# Editing an antibody Fv against a phage protein

The target was a phage protein: MIKLEIFNKKEKKKELYEREDTSVIELEEYWKLQEKIREYINTSDDPKKTTILEMQLKFIVKLFDDENITIDFLKKNIPSKKLNDTLVSVFREISPEEYEDEDSGDEEAK

The starting Fv, numbered sequentially along each chain, was: VH: QVQLVQSGAEVKKPGASVKVSCKASGYTFTSSEMHWVRQAPGQGLEWMGYINPSDGSTKYNEKFKGKATMTSDTSASTAYMELSSLRSDDTAVYYCARASLFVYGGLVYWGQGTTVTVSS VL: DIVMTQSPSTLSASVGDRVTITCKASQSNGNITAWYQQKPGKAPKLLISDLLNSRSGVPSRFSGSGSGTEFTLTISSLQPDDFATYFCQQHYKRSVTFGQGTKLEIK

Co-folded model of the target and the binder:
Amino acid sequence: MIKLEIFNKKEKKKELYEREDTSVIELEEYWKLQEKIREYINTSDDPKKTTILEMQLKFIVKLFDDENITIDFLKKNIPSKKLNDTLVSVFREISPEEYEDEDSGDEEAK
Amino acid sequence: QVQLVQSGAEVKKPGASVKVSCKASGYTFTSSEMHWVRQAPGQGLEWMGYINPSDGSTKYNEKFKGKATMTSDTSASTAYMELSSLRSDDTAVYYCARASLFVYGGLVYWGQGTTVTVSS
Amino acid sequence: DIVMTQSPSTLSASVGDRVTITCKASQSNGNITAWYQQKPGKAPKLLISDLLNSRSGVPSRFSGSGSGTEFTLTISSLQPDDFATYFCQQHYKRSVTFGQGTKLEIK
Repeated sequence: MIKLEIFNKKEKKKELYEREDTSVIELEEYWKLQEKIREYINTSDDPKKTTILEMQLKFIVKLFDDENITIDFLKKNIPSKKLNDTLVSVFREISPEEYEDEDSGDEEAK
Repeated sequence: QVQLVQSGAEVKKPGASVKVSCKASGYTFTSSEMHWVRQAPGQGLEWMGYINPSDGSTKYNEKFKGKATMTSDTSASTAYMELSSLRSDDTAVYYCARASLFVYGGLVYWGQGTTVTVSS
Repeated sequence: DIVMTQSPSTLSASVGDRVTITCKASQSNGNITAWYQQKPGKAPKLLISDLLNSRSGVPSRFSGSGSGTEFTLTISSLQPDDFATYFCQQHYKRSVTFGQGTKLEIK
């Protein structure tokens, strides 16, 4: 199961969206996304974080195929300090070889 | 899990050459560039260049053009960096490194380093 | 080519201190900056990338900031494990450039 957790600011609650694991076609679209981002960075004079984020969010919107999940909805309802964790939670399930085991992380609360 | 395992330490005389290997595992070897970075004793990090294993293309830091040659063997998931005409100031630790699919502009995975010593 | 200049070269501080390391680029390149920690005898470890897709294995006391040609790494409350050398890095198109390093010594 691929999970997307967001905080719905309007409803003031956490929402969990789920879908089944990716098909081979969806895995191929994921590889194309990563190639596109890498090429953008390598060929741009001034690559923008916002452009990269838009590419990633567009992929996630297409992946979940849910009328409630739009780029605008994700931008408004993913807390900025949770953005990386949210993206990783989706992408890890697609390409787990690019991530350490969850328990091998060394993050500490301060 | 991604691992980059480098060949062992080398001791060479001036004028010789050396070829350092970097065997990759835990990911699709052709999915990203393999970078090479050196660190002379007590010095900082120097980017040498990269190879793209998917098509063999390379980008070299101008300082190392004609000195370093980067190649790869996709069937062995191994990148190579050869240094020619060694001098004593080529004494350094040589690292292979790559970005992840999700950390752009930074090198996430590093080999353990290969010490090359050039002594007269 | 981009030149990265770090300051200070050596920094001495105590556990619990807030420390800041500065890196200056010779030209602006869209803030694709990274920071590395290196302990003696070990390969560098990526701490901070400007792109927020880094793994969650980095303590929250490390933060990066900057714009234009000046970038900073801040450690909000220095821990004993933070004794190391720190490098900044810029990525510009297909090229990578490192700063010369800052050795952080803990008293």

All structures and binding outcomes here were computed, and none was checked by experiment.

Mutant 1 was VL K93T/R94S. VL Lys93 and Arg94 had formed salt bridges with target Asp45 and Glu39, respectively, and both touched target Asn42. The predicted verdict: probably a worse binder. No reliable pose emerged, perhaps because at least one of those charge pairs mattered. The starting design remained the template.

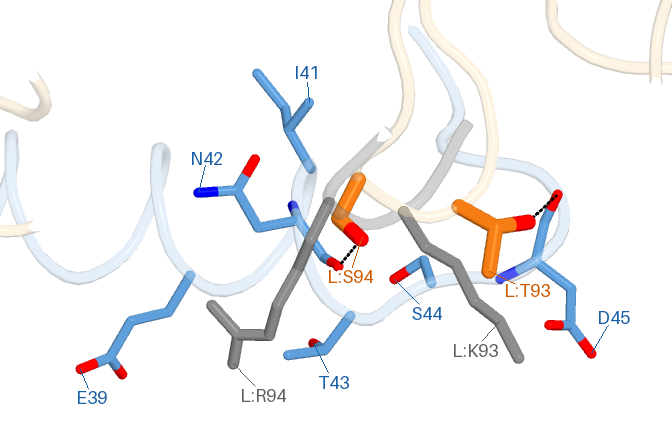
VL K93T/R94S near target Glu39 and Asp45, with old side chains gray, new ones orange and target residues blue. Each close-up shows one of several predicted models, with close polar atoms joined by dashes; some don't hold up in repeat predictions, and the text doesn't count them.

Mutant 2 combined VH F102Y with VL D50P/L52Y. VH Phe102 had rested against target Tyr30, Phe91, Glu98 and Tyr99, while VL Asp50 held target Lys49 and VL Leu52 grazed target Asn84. The predicted consequence was preserved binding, and the template stayed. VH Tyr102 kept only target Tyr99, but VL Tyr52 met target Asn84 and Leu87, possibly compensating.

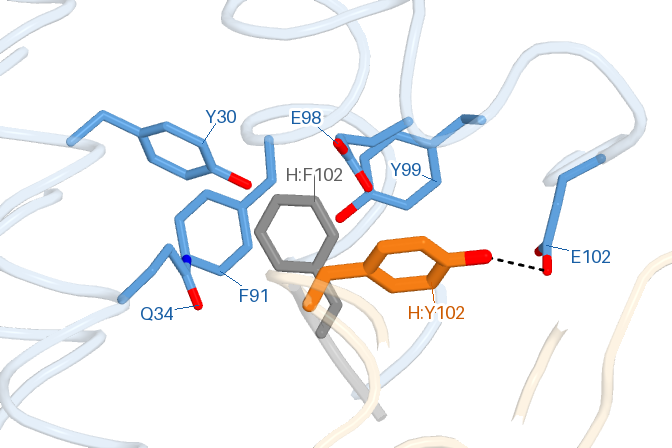
VH F102Y near target Tyr30, Phe91 and Tyr99.

Mutant 3, VL H91G/R94K, changed a histidine hydrogen-bonded to target Asn42 and the arginine paired with target Glu39. After these edits, predicted affinity was far lower, with no dependable pose. Since lysine keeps the charge, the missing histidine was the likelier cause.

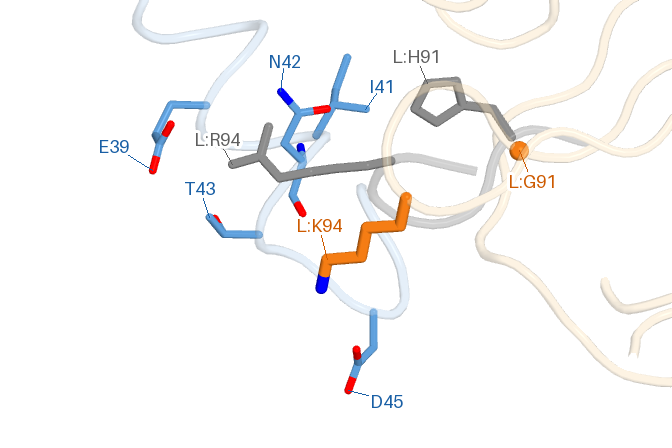
VL H91G/R94K near target Glu39 and Asn42.

Mutant 4, VL S56Y/K93Y, replaced a serine without a steady contact and the lysine paired with target Asp45. Modelling suggested a worse binder and left its placement uncertain. As in mutant 1, losing the positive charge may have hurt.

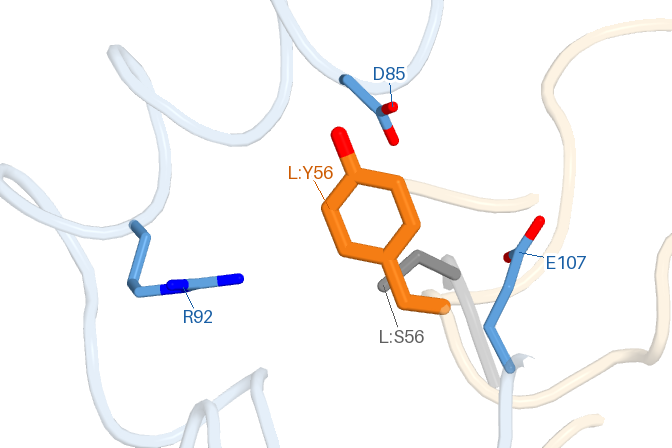
VL S56Y overlaid on the template's pose, near target Asp85 and Arg92.

Mutant 5 was VH F102N/Y104H. The phenylalanine had sat among target aromatics, while the tyrosine hydrogen-bonded to target Gln34 and touched target Ile37 and Ile41. Computed binding was preserved, leaving the template unchanged. VH His104 kept those partners and VH Asn102 hydrogen-bonded to target Tyr30, so smaller polar residues could apparently stand in.

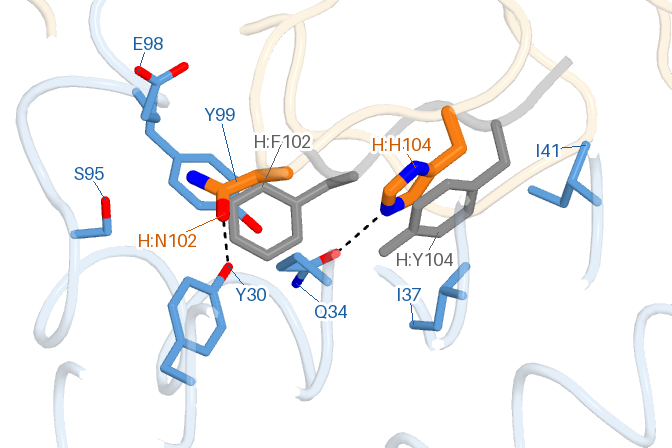
VH F102N/Y104H near target Tyr30, Gln34 and Ile37.

Mutant 6, VL S54L/H91G, altered a serine with a backbone hydrogen bond to target Asn84 and the histidine bonded to target Asn42. Predicted affinity fell, and the pose was unresolved. A second setback involving VL H91G added to the suspicion that the histidine mattered.

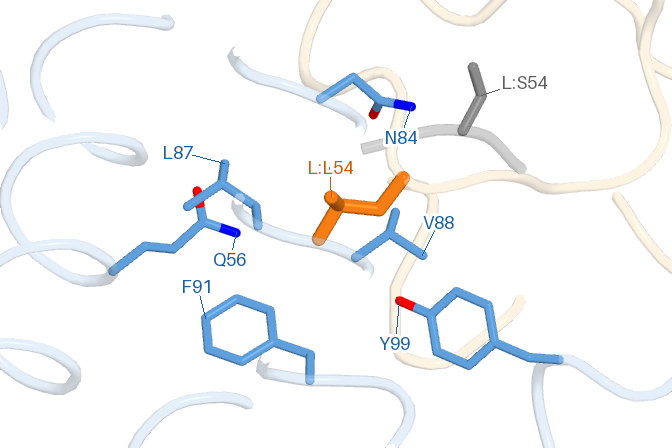
VL S54L near target Asn84 and Val88.

Mutant 7 joined VH A99P to VL T33W/S54L. Of the old residues, only VL Ser54 had a steady partner, target Asn84. This was predicted to be a better binder and became the template. VL Leu54 lay against target Asn84 and Val88, while the other new residues made no steady contact. Elsewhere, VH Glu33 gained a hydrogen bond to target Asn42, and VL Asp50 a salt bridge to target Lys49. Hydrophobic packing or loop reshaping could have helped.

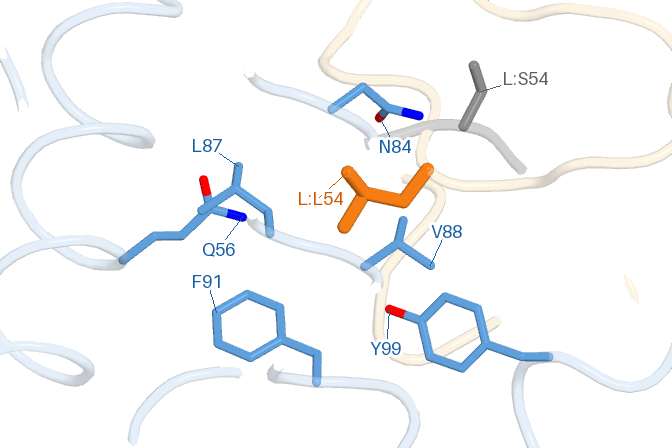
VL S54L near target Asn84, Leu87 and Val88.

Mutant 8 was VH G26I/E33A/F102Y. The glycine had grazed target Glu97, the glutamate bonded to target Asn42, and the phenylalanine met the target's aromatic patch. The computed result was similar binding, so the template stood. VH Ile26 leaned on target Glu97, perhaps offsetting the lost hydrogen bond and the reduced packing of VH Tyr102.

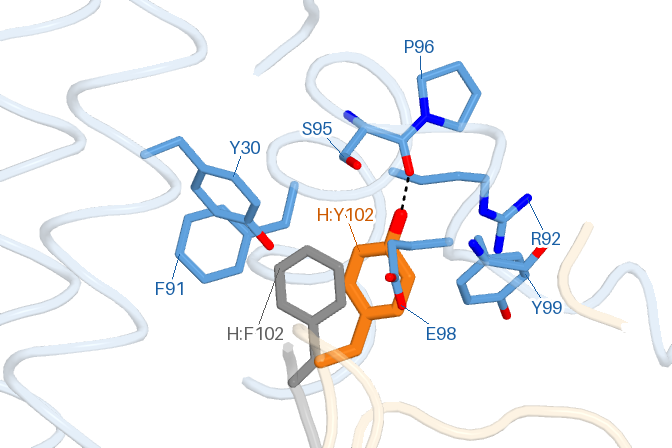
VH F102Y near target Tyr30, Glu98 and Tyr99.

Mutant 9, VH F102G with VL R55Q/R94G, removed that phenylalanine ring and arginines paired with target Asp101 and Glu39. Predicted affinity rose, making this the template. Both salt bridges vanished, but VH Gly102 made a backbone hydrogen bond to target Gln34, and VH Leu101 reached target Tyr30. Glycine may have let the loop settle closer, though its effect was not isolated.

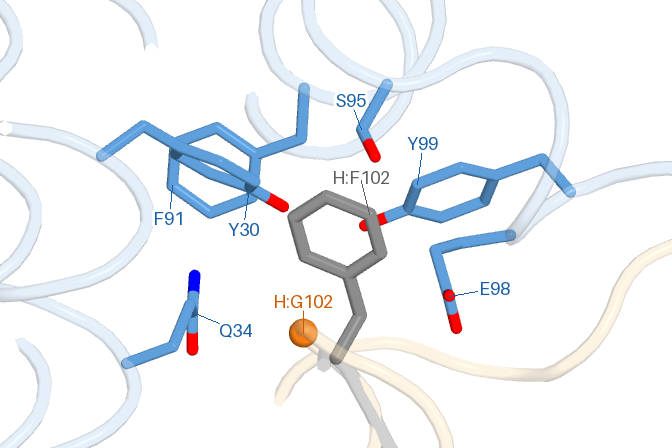
VH F102G near target Tyr30, Gln34 and Tyr99.

Mutant 10 paired VH S31V with VL L52S. The serine had a backbone hydrogen bond to target Arg38, and the leucine touched target Leu53. Probably a better binder by prediction, it became the template. VH Val31 kept the bond and added plausibly helpful hydrophobic contact with target Trp31. VL Ser52 had no steady partner.

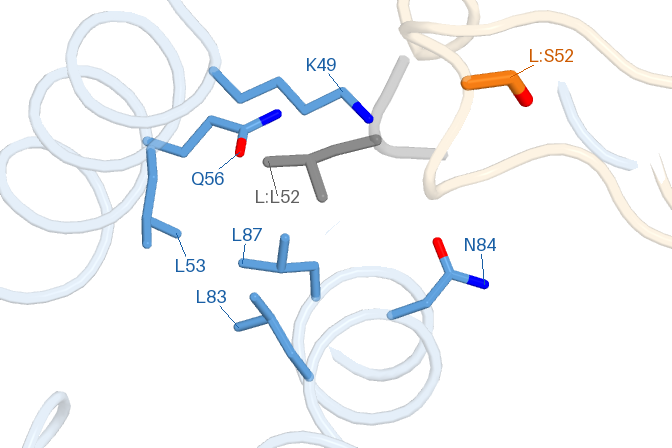
VL L52S near target Leu53 and Asn84.

Mutant 11 was VH T28I with VL D50Y/G94Y. These sites had respectively touched target Trp31, paired with target Lys49 and brushed target Asn42. Modelled binding held level, and the template stayed. VL Tyr94 hydrogen-bonded to target Glu39, while VL Tyr50 traded its salt bridge for packing and a backbone bond. Gains and losses seemingly cancelled.

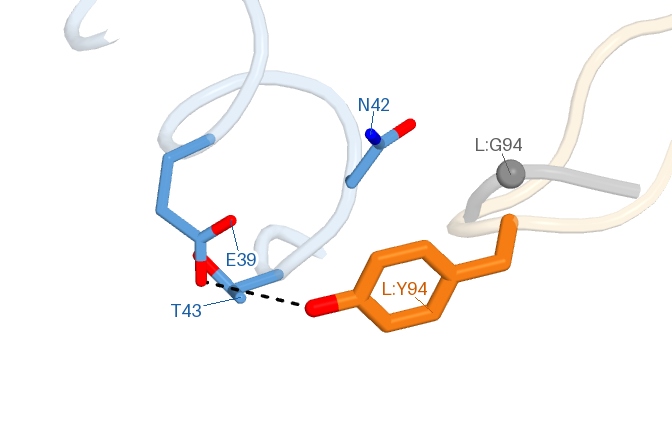
VL G94Y near target Glu39 and Asn42.

Mutant 12 combined VH L101K and VL N53L. The leucine had nestled against target Gln34 and Glu98, and the asparagine against target Asn84, each also making a backbone hydrogen bond. Predicted affinity dropped sharply. VH Lys101 gained a salt bridge to target Glu98, but VL Leu53 left target Asn84 for target Ile52. That lost anchor, or the cost of partly burying a charge, may explain it.

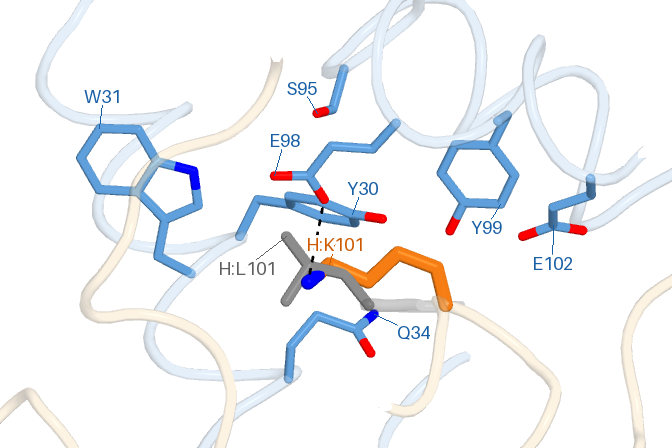
VH L101K near target Gln34 and Glu98.

Mutant 13 was VH G102T with VL G30Q/K93N. The glycines had only skimmed the target, while the lysine lay along target Asn42 to Asp45. The prediction pointed to a worse binder. VH Thr102 reached target Phe91 and Tyr99, and VL Asn93 bonded to the backbone of target Ser44. The missing salt bridge to target Asp45 was again a suspect.

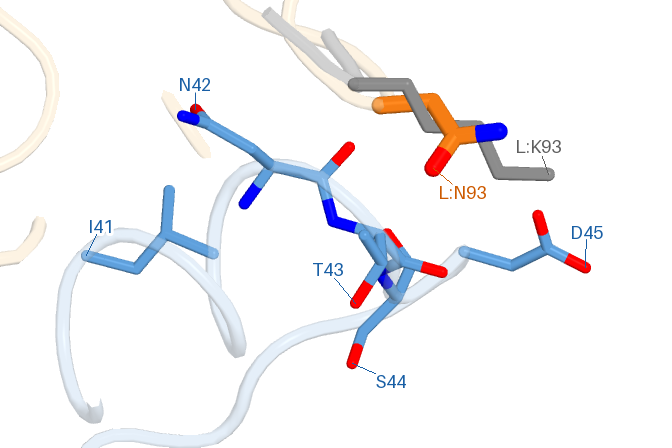
VL K93N near target Ser44 and Asp45.

Mutant 14, VH V31E/Y104T with VL N53H, changed the valine on target Trp31, the tyrosine bonded to target Gln34 and Gln56, and the asparagine on target Asn84. The predicted consequence was greatly weakened binding. Without a trustworthy pose, no edit could be singled out.

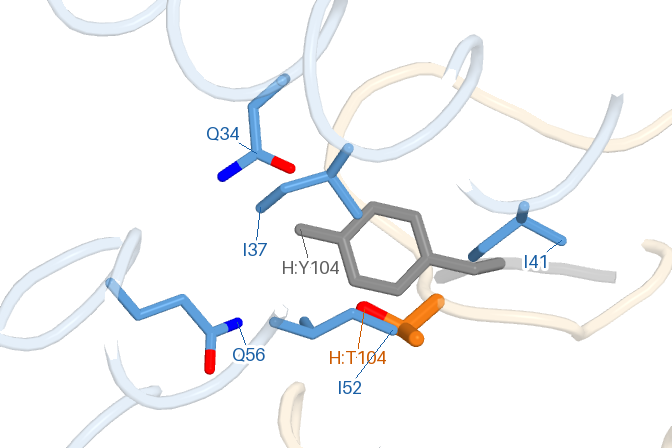
VH Y104T near target Gln34, Ile37 and Gln56.

Mutant 15 was VL N31F/I32L. The asparagine had brushed target Asp46, and the isoleucine rested on target Pro47. Afterwards, predicted affinity was higher, and this became the template. VL Phe31 covered target Lys48, Lys49 and Ile52, VL Leu32 met target Ile41, and VH Val103 and Tyr104 gained backbone bonds to target Arg38. Lysine's long carbon chain suits an aromatic neighbour, which may have helped outweigh the loss of VL Asp50's salt bridge.

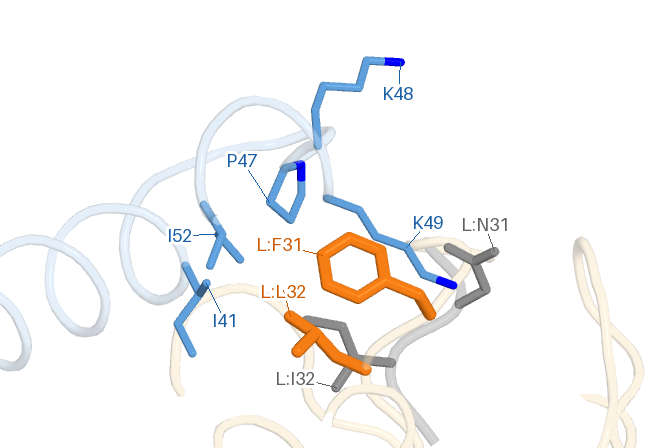
VL N31F/I32L near target Ile41, Lys49 and Ile52, with the old binder overlaid on the new pose.

Mutant 16 paired VH L101I with VL S52A. The leucine had touched target Tyr30 and made backbone bonds to target Gln34 and Glu98, while the serine had no steady partner. This was modelled as a worse binder. VL Ala52 grazed target Asn84, and VH Ile101 lost the bond to target Gln34, possibly because branching near the backbone disturbed the loop.

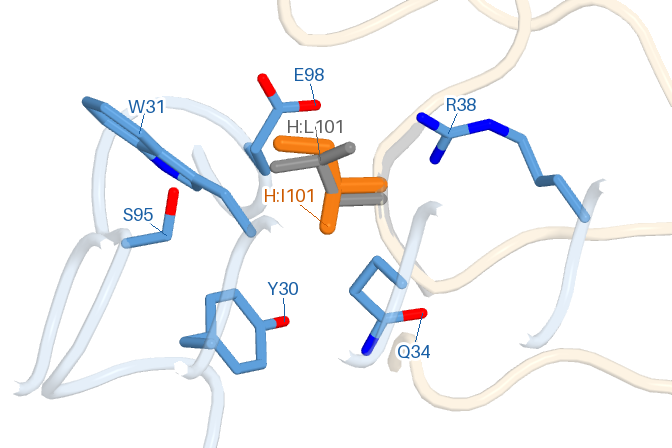
VH L101I near target Tyr30, Gln34 and Glu98.

Mutant 17 was VH P99T/Y104F. The proline had leaned on target Arg38, and the tyrosine hydrogen-bonded to target Gln34 and Gln56. Computed binding weakened greatly. VH Thr99 lost contact and VH Phe104 met only target isoleucines. The pose shifted, and VH Arg98 lost its salt bridge to target Glu98. The hydroxyl, proline's rigidity or both had probably held the loop in place.

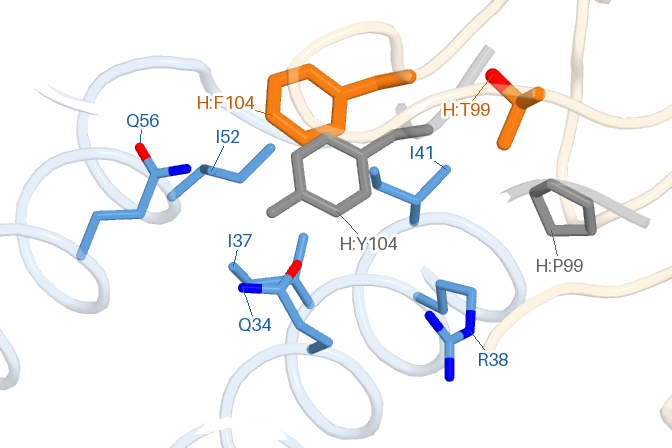
VH P99T/Y104F near target Gln34, Arg38 and Gln56.

The best design was mutant 15, predicted to bind far better than the start. It carried VH S31V/A99P/F102G and VL N31F/I32L/T33W/L52S/S54L/R55Q/R94G: VH: QVQLVQSGAEVKKPGASVKVSCKASGYTFTVSEMHWVRQAPGQGLEWMGYINPSDGSTKYNEKFKGKATMTSDTSASTAYMELSSLRSDDTAVYYCARPSLGVYGGLVYWGQGTTVTVSS VL: DIVMTQSPSTLSASVGDRVTITCKASQSNGFLWAWYQQKPGKAPKLLISDLSNLQSGVPSRFSGSGSGTEFTLTISSLQPDDFATYFCQQHYKGSVTFGQGTKLEIK

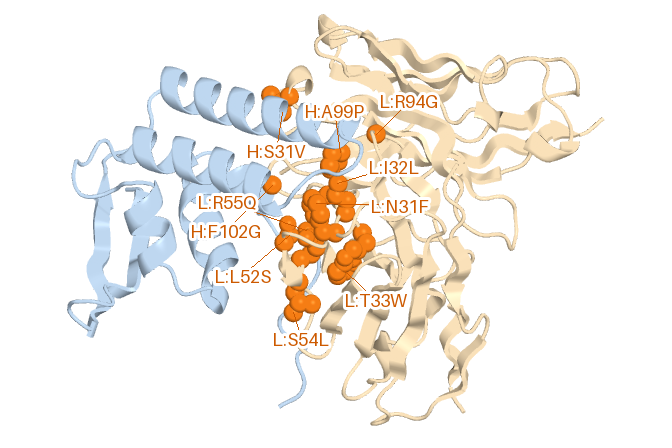
The final complex, with the target pale blue, the binder pale orange and changed side chains as orange spheres.

Against this target, the predictions favored a VH loop fitted closely to target Gln34, Arg38 and Glu98, with arginine at VH 98, proline at 99, leucine at 101 and a hydrogen-bonding ring at 104. They favored polar anchors too: VL His91 for target Asn42, and positively charged VL Lys93 for target Asp45. Around these, they preferred hydrophobic side chains at VH 31 for target Trp31, and at VL 31 and 32 for target Ile52 and Ile41.

The ring at VH 102 and the charge at VL 94 appeared dispensable. The predictions disfavored designs that replaced VL Asn53, His91 or Lys93, put lysine or isoleucine at VH 101, or gave up the polar ring at VH 104. Because the edits came in groups, each single-position preference remains an inference.